Substitutions in a nanobody against a Roizmanbacteria nuclease domain

The surface covered by the nanobody was mostly helical, with adjoining strands and a loop at the target's N-terminus. It belonged to a Phage-Barnase-EndoU-ColicinE5/D-RelE like nuclease 2 domain-containing protein from Candidatus Roizmanbacteria. All structures and effects on binding below were computed, and should be read as plausible estimates that no experiment has checked.

Target sequence: MSHQTFKSRSDVPIRLTSERLAHILENHQEMMSYVFELEVIIRDPDYIIEGKQQERISLREYKNYYLVVIYKEDQNTKDGFIITAFKTTNIQYYSRKNILWKKI

Starting nanobody: QVQLVETGGGLVQPGGSLRLSCTASGFTSRIDLMTWYRQAPGKQRELVAVISTGGGSINYTDSVRGRFTISRDNTKNMVYLQMNSLKPEDTAVYYCNVNMADSWGQGTQVTVSS

Co-folded model of the target and the binder:
């Protein structure tokens, strides 16, 4: 087995493949400390923002940074996958994006 | 079902070295990713080192960079963790994983004590 799945807020299984995790850790080394947070970012984000090409951006907000997961999902096929993940301090950039969902 | 067996742990003084080994069996696909995690008592399991087959994908958590070296032997389906300059903070049970398998081995205890 080469992947794990996490349920999105839309109840769609979102795949994290071993290849995608390798890519994330190669390009965003800081995520070494947050690999076990990826599931909660998908399942229980603070925000979901519309991304490019129908991508979804799930964010969890911390004191001075976000943890971000970019993924796609298809509610018709009940299938999705993680594209990438990273930590960012650019809070204002994401606050200007189209918010699809926000936790109160 | 993937089965993982970690060996090589032990008690060592600060500054010492240990080499951990992991044998993986029961997998049905190519191994793309091999990882080492550790868990100290009362703490969350943390990723320590990762090696992939996708060119140059070796990464370490900051606290072990320069001290630990992950490697693999594809002919034996083994992954290793060479741990040098060990510190008390490295005390933990160490676990390997392959291709993000759902199952875990029993791990191997590493204790660094003065």
């Amino acid at each position: 087995m080469s992947h794990q799945t996490f349920k999105s807020r839309s109840d769609v299984p979102i795949r994290l493949t071993s290849e995608r995790l390798a890519h994330i850790l190669e390009n965003h080394q800081e995520m070494m400390s947050y690999v076990f947070e990826l599931e909660v970012i998908i399942r229980d984000p603070d925000y979901i923002i519309e991304g490019k090409q129908q991508e979804r951006i799930s964010l969890r907000e911390y004191k001075n940074y976000y943890l971000v997961v970019i993924y796609k999902e298809d509610q018709n096929t009940k299938d999705g996958f993680i594209i990438t993940a990273f930590k960012t301090t650019n809070i204002q950039y994401y606050s200007r994006k189209n918010i699809l969902w926000k936790k109160i | 079902q993937v089965q993982l067996v970690e060996t090589g742990g032990g008690l060592v003084q600060p500054g010492g070295s240990l080499r951990l080994s992991c044998t993986a069996s029961g997998f049905t696909s190519r191994i793309d990713l091999m990882t080492w995690y550790r868990q100290a008592p009362g703490k969350q399991r943390e990723l320590v080192a990762v090696i992939s087959t996708g060119g140059g994908s070796i990464n370490y958590t900051d606290s072990v960079r320069g001290r630990f070296t992950i490697s693999r032997d594809n002919t034996k389906n083994m992954v290793y963790l060479q741990m040098n300059s060990l510190k008390p903070e490295d005390t933990a049970v160490y676990y390997c994983n392959v291709n993000m398998a759902d199952s875990w081995g029993q791990g191997t205890q590493v204790t660094v004590s003065s």

Numbering is sequential along each chain and follows no antibody scheme. Initially, the nanobody's Leu33 (CDR1) lay on target Ser18, Leu21 and Ala22, and its Met100 (CDR3) on Gln4, Leu16, Ser18 and Leu21. In CDR2, Val50 met target Leu25 and Met32, and Asn59 hydrogen-bonded to the Leu25 backbone. Framework residues Tyr37, Arg45 and Leu47 covered target Met32, Val35 and Phe36. Each variant was made from, and compared with, the baseline, meaning the best design up to that point.

(1) S57L + N59R was expected to be a stronger binder than the starting design. In CDR2, Ser57 had only grazed target Glu26, whereas leucine rested on Ala22, Leu25 and Glu26. Arg59 exchanged the asparagine's hydrogen bond for bonds to the target's Glu26 backbone and Gln29. Added nonpolar contact and longer polar reach may both have helped. The variant became the baseline.

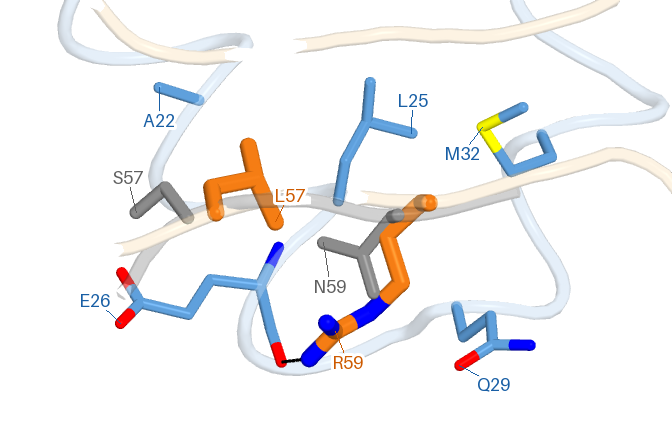
N59R and S57L, with old side chains in gray, new ones in orange, and target Ala22, Leu25, Glu26, Gln29 and Met32 in blue. These views use one predicted model apiece and draw its polar contacts as dashes; the text goes by what most predictions agree on, which may be fewer bonds.

(2) S29Y + D32F + N99D was predicted to be tolerated, without gain. In CDR1, Tyr29 reached target Met1, and Phe32 gave up the aspartate's hydrogen bond to Ser18 to lie across Ser18, Glu19 and Ala22. Asp99 in CDR3 bonded to Ser18 instead, while the binder's Leu33 shifted from Ala22 to Ser18. Gains and losses may have cancelled, and the baseline stayed.

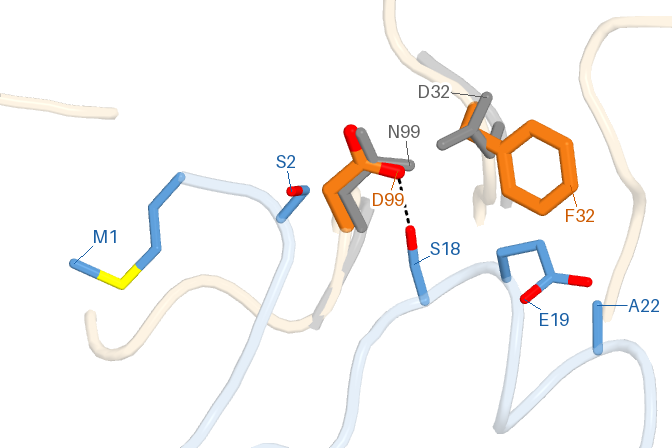
N99D and D32F beside target Met1, Ser2, Ser18, Glu19 and Ala22.

(3) S29Y + D32F + M100L was far inferior by the score and was discarded. The complex could not be modelled reliably, so the new contacts were unknown. Unlike variant 2, it removed Asp32 without supplying Asp99, possibly leaving target Ser18 short of a hydrogen-bond partner.

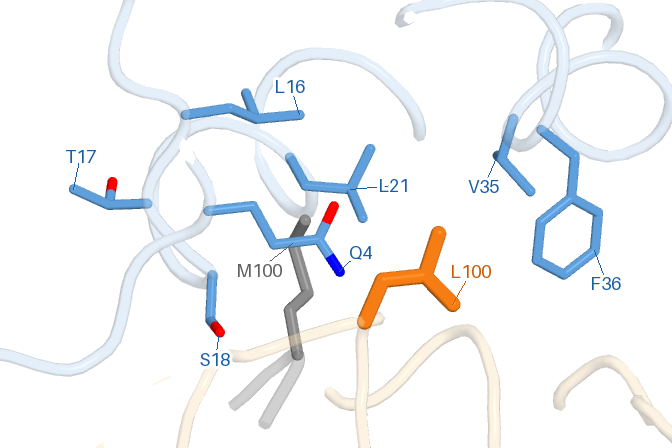
M100L among target Gln4, Leu16, Thr17, Ser18, Leu21, Val35 and Phe36.

(4) D32Y + R59N + M100S was predicted to be severely damaging. No dependable binding arrangement emerged. The substitutions removed the side chains that bonded to target Ser18, Glu26 and Gln29, and serine was probably too small and polar to replace methionine against Leu16 and Leu21.

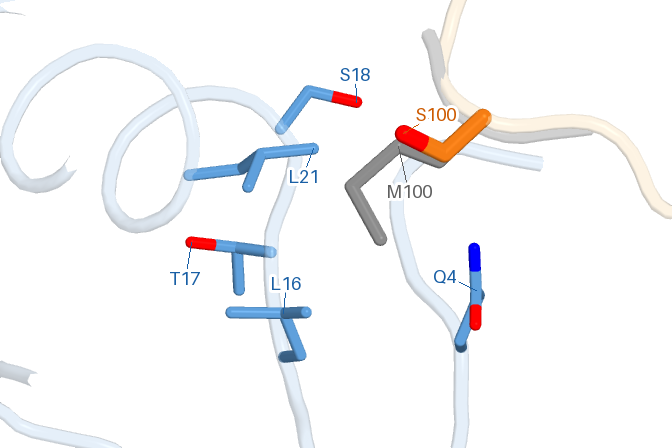
M100S near target Gln4, Leu16, Thr17, Ser18 and Leu21.

(5) With D32T + L33F + R59I, a much weaker binder was expected, and its position on the target was uncertain. Isoleucine could not supply the side-chain hydrogen bonds of Arg59, and phenylalanine may have crowded target Leu21 and Ala22. The loss of Asp32 could also have contributed.

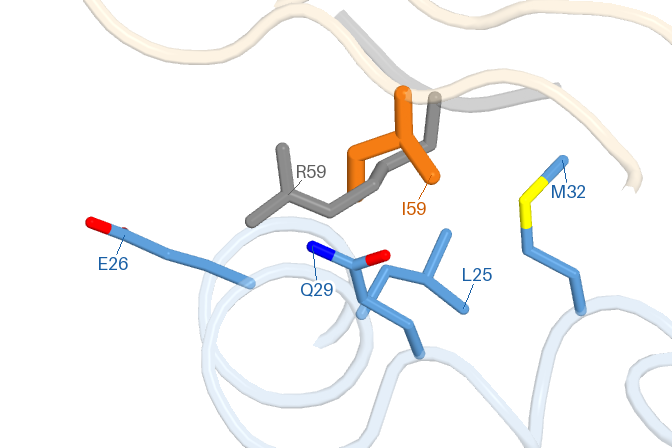
R59I alongside target Leu25, Glu26, Gln29 and Met32.

(6) L33D + L57I + N99D scored far below the baseline. The model found no convincing placement. A carboxylate replacing Leu33 against nonpolar target Leu21 and Ala22 was a plausible cause, although Ile57 was also suspect. Asp99 had been accommodated in variant 2.

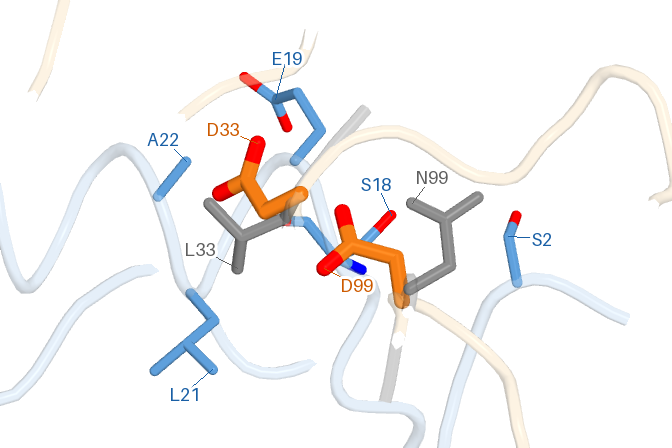
N99D and L33D, overlaid on the baseline's pose, with target Ser2, Ser18, Glu19, Leu21 and Ala22.

(7) V50T + L57N + N99Y was predicted to be highly damaging, and no trustworthy complex was obtained. Both CDR2 substitutions put polar groups where nonpolar side chains had covered target Leu25. Tyrosine may also have been too bulky for the space Asn99 occupied beside Ser2 and Ser18.

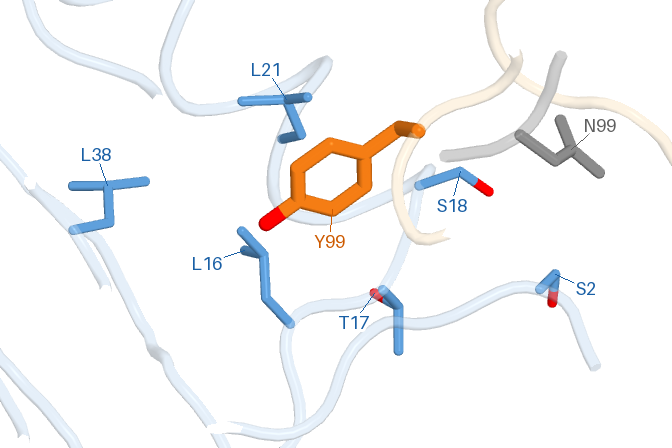
N99Y, superimposed on the baseline's pose, with target Ser2, Leu16, Thr17, Ser18, Leu21 and Leu38.

(8) D32F + D102N left the score about level. Phe32 spread over target Met1, Ser18, Glu19 and Ala22, but the aspartate's bond to Ser18 disappeared, as did Asn99's contact there. Asn102 in CDR3 only brushed His3 and Gln4. Packing seemed to have been traded for a hydrogen bond, and the baseline was retained.

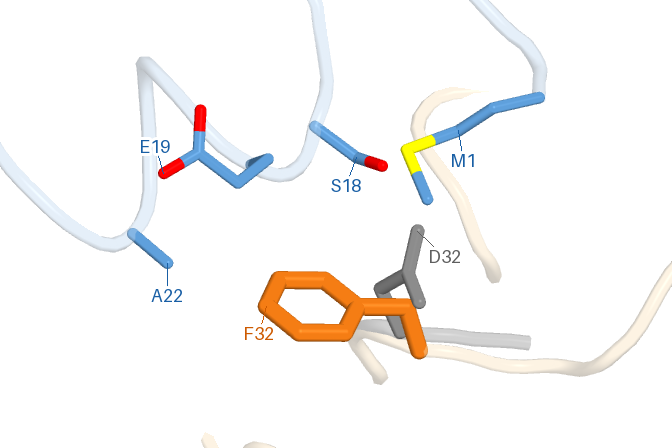
D32F against target Met1, Ser18, Glu19 and Ala22.

(9) S29F + R59N + M100F was expected to be a weaker binder and was set aside. Phe29 scarcely reached target Met1, and Asn59 touched Gln29 and Met32 without either of the arginine's hydrogen bonds. Phe100 bonded to Gln4 through its backbone and met Leu21 and Val35, but lost Leu16. These losses presumably outweighed the new contacts.

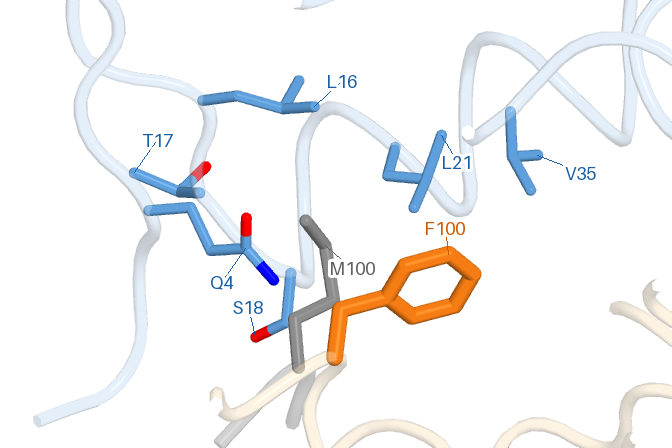
M100F among target Gln4, Leu16, Thr17, Ser18, Leu21 and Val35.

(10) D32F + N99D + M100L was predicted to be advantageous. Phe32 covered target Ser18, Glu19 and Ala22, while Asp99 took over the hydrogen bond to Ser18. Leu100 kept the methionine's contacts with Gln4, Leu16 and Leu21 and added Thr17 and Ser18. The contrast with variant 3 suggested that Phe32 and Leu100 benefited from Asp99, although that variant had also carried Tyr29. All three substitutions entered the baseline.

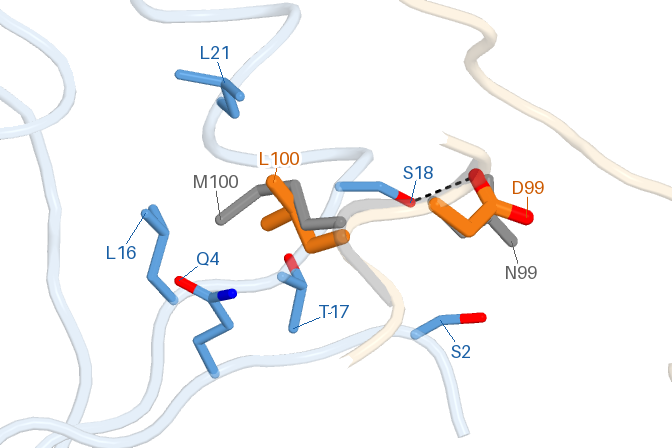
M100L and N99D with target Ser2, Gln4, Leu16, Thr17, Ser18 and Leu21.

(11) F32D + R59D was markedly inferior by the score. Asp32 made only glancing contact with target Met1 and Ser18, forfeiting the ring's packing. Asp59 lost the bond to the Glu26 backbone and hardly reached Leu25, Gln29 or Met32. Its negative charge may also have been unwelcome near Glu26. Neither substitution was kept.

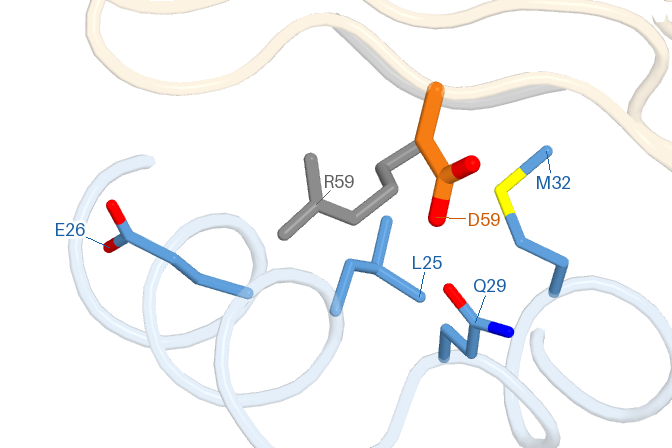
R59D near target Leu25, Glu26, Gln29 and Met32.

(12) T53S + D102N was superior by the score and became the baseline. Position 53 in CDR2 had no consistent target contact with either side chain. Asn102 hydrogen-bonded to target Gln4, where the aspartate had made no lasting contact. An amide can both donate and accept such bonds, making this the likelier source of the gain, though it was not tested alone and had formed no such bond in variant 8.

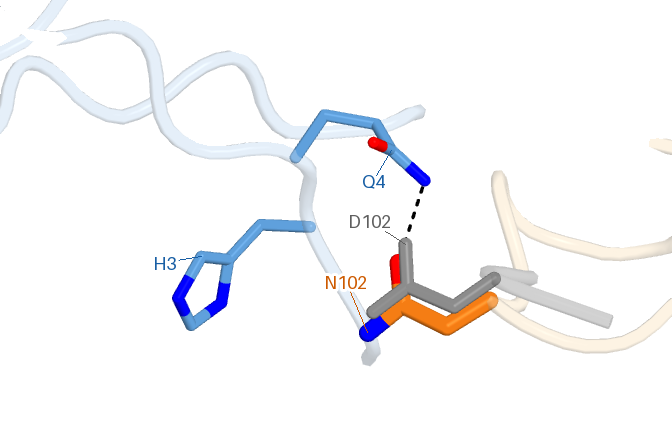
D102N beside target His3 and Gln4.

(13) F32L + L33K + A101S was expected to be a far weaker binder. The nanobody could not be placed with confidence. Lysine introduced a charge where Leu33 had lain against target Leu21, and leucine offered less surface than Phe32. Ala101 in CDR3 had been marginal to the interface, and the role of its replacement was unclear.

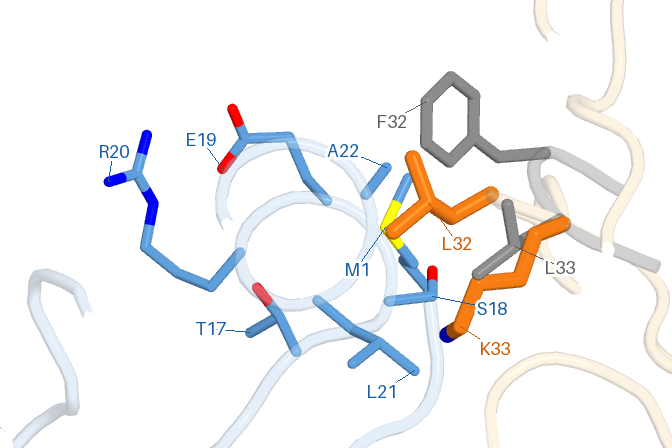
F32L and L33K, overlaid on the baseline's pose, with target residues including Ser18, Glu19, Leu21 and Ala22.

(14) For L57I + A101P, the prediction was strongly damaging. Ile57 kept target Ala22 and Glu26 but lost Leu25, perhaps because it branches closer to the backbone. Pro101 gained a backbone hydrogen bond to Gln4, yet the binder's Arg59 lost its bond to Gln29 and Arg45 left Phe36. Either the altered branching or a stiffened CDR3 could have shifted the fit.

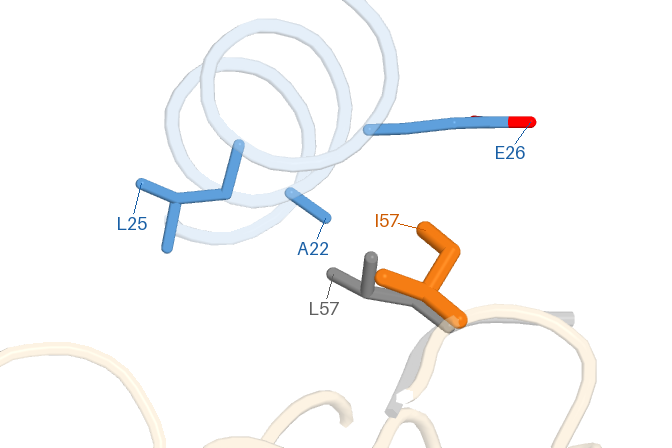
L57I against target Ala22, Leu25 and Glu26.

(15) G56T + R59M + L100F proved far inferior by the score. Thr56 in CDR2 stayed clear of the target, as glycine had. Met59 lay on target Leu25, Gln29 and Met32 but made no hydrogen bonds. Phe100 added Phe6 and Val35 and lost Thr17. The binder's Trp104 reached Phe36, but Leu47 left Val35 and Leu57 left Leu25, so the larger ring may have displaced other parts of the interface.

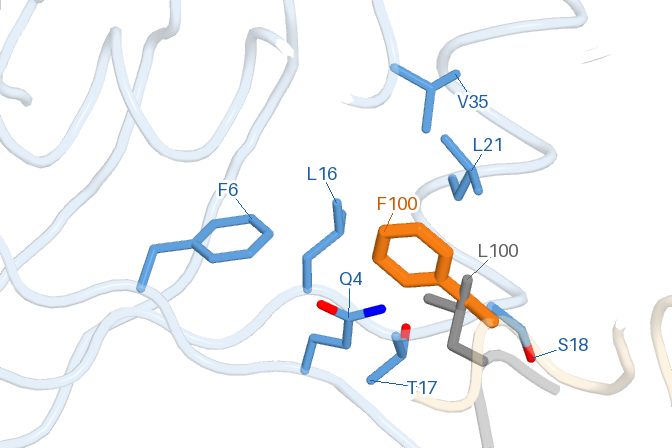
L100F among target Gln4, Phe6, Leu16, Thr17, Ser18, Leu21 and Val35.

(16) F32N + D99S + A101Q was expected to be a weaker binder and was not adopted. Asn32 hydrogen-bonded to target Ser18 but lost the ring's packing, while Ser99 left Ser18 for Ser2. Gln101 bonded to the Met1 backbone, and the binder's Leu100 lost Thr17. The new polar contacts apparently did not make up for the lost coverage.

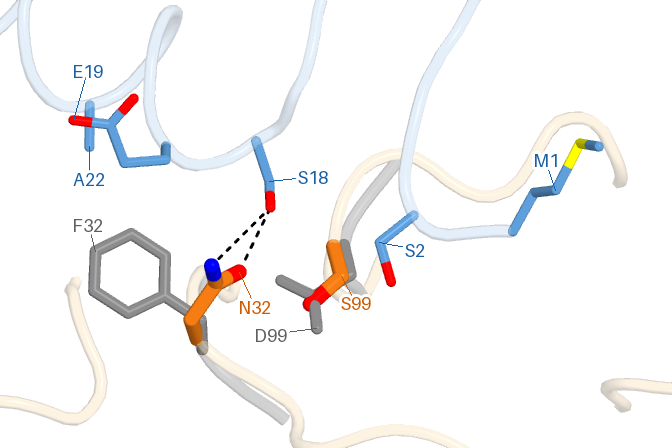
F32N and D99S with target Met1, Ser2, Ser18, Glu19 and Ala22.

Variant 12 was the best overall. It carried D32F + T53S + S57L + N59R + N99D + M100L + D102N, had a confidently modelled interface, and was predicted to be a much stronger binder than the starting design.

Final nanobody: QVQLVETGGGLVQPGGSLRLSCTASGFTSRIFLMTWYRQAPGKQRELVAVISSGGGLIRYTDSVRGRFTISRDNTKNMVYLQMNSLKPEDTAVYYCNVDLANSWGQGTQVTVSS

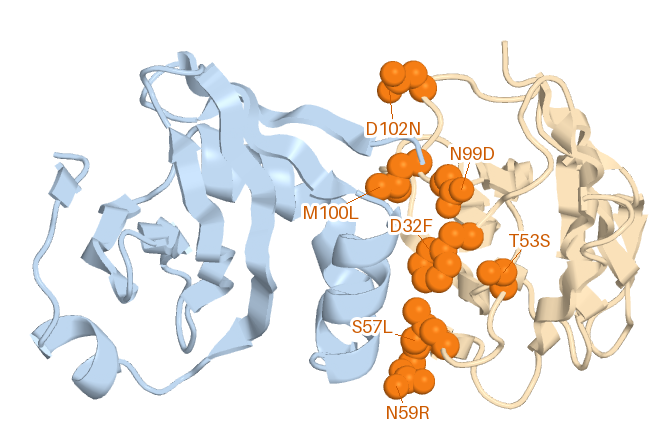
The final complex, with the target in pale blue, the nanobody in pale orange and side chains that differ from the start as orange spheres.

Because substitutions were always combined, individual preferences were inferences. The predictions favored nonpolar cover along the target's helical face: Phe32 over Ser18, Glu19 and Ala22, Leu33 on Leu21, Leu57 on Ala22 and Leu25, and Leu100 against Leu16 and Leu21. Framework Tyr37, Arg45 and Leu47, never varied, covered target Met32, Val35 and Phe36. Around this packing, the predictions favored hydrogen bonds from a long, basic Arg59 to the target's Glu26 backbone and Gln29, from a short, acidic Asp99 to Ser18, and from the Asn102 amide to Gln4. Phe32 appeared in an improved design only alongside Asp99 and Leu100. The predictions argued against charge or an aromatic ring at binder position 33, isoleucine or asparagine at 57, any tested replacement of Arg59, and serine or phenylalanine at 100.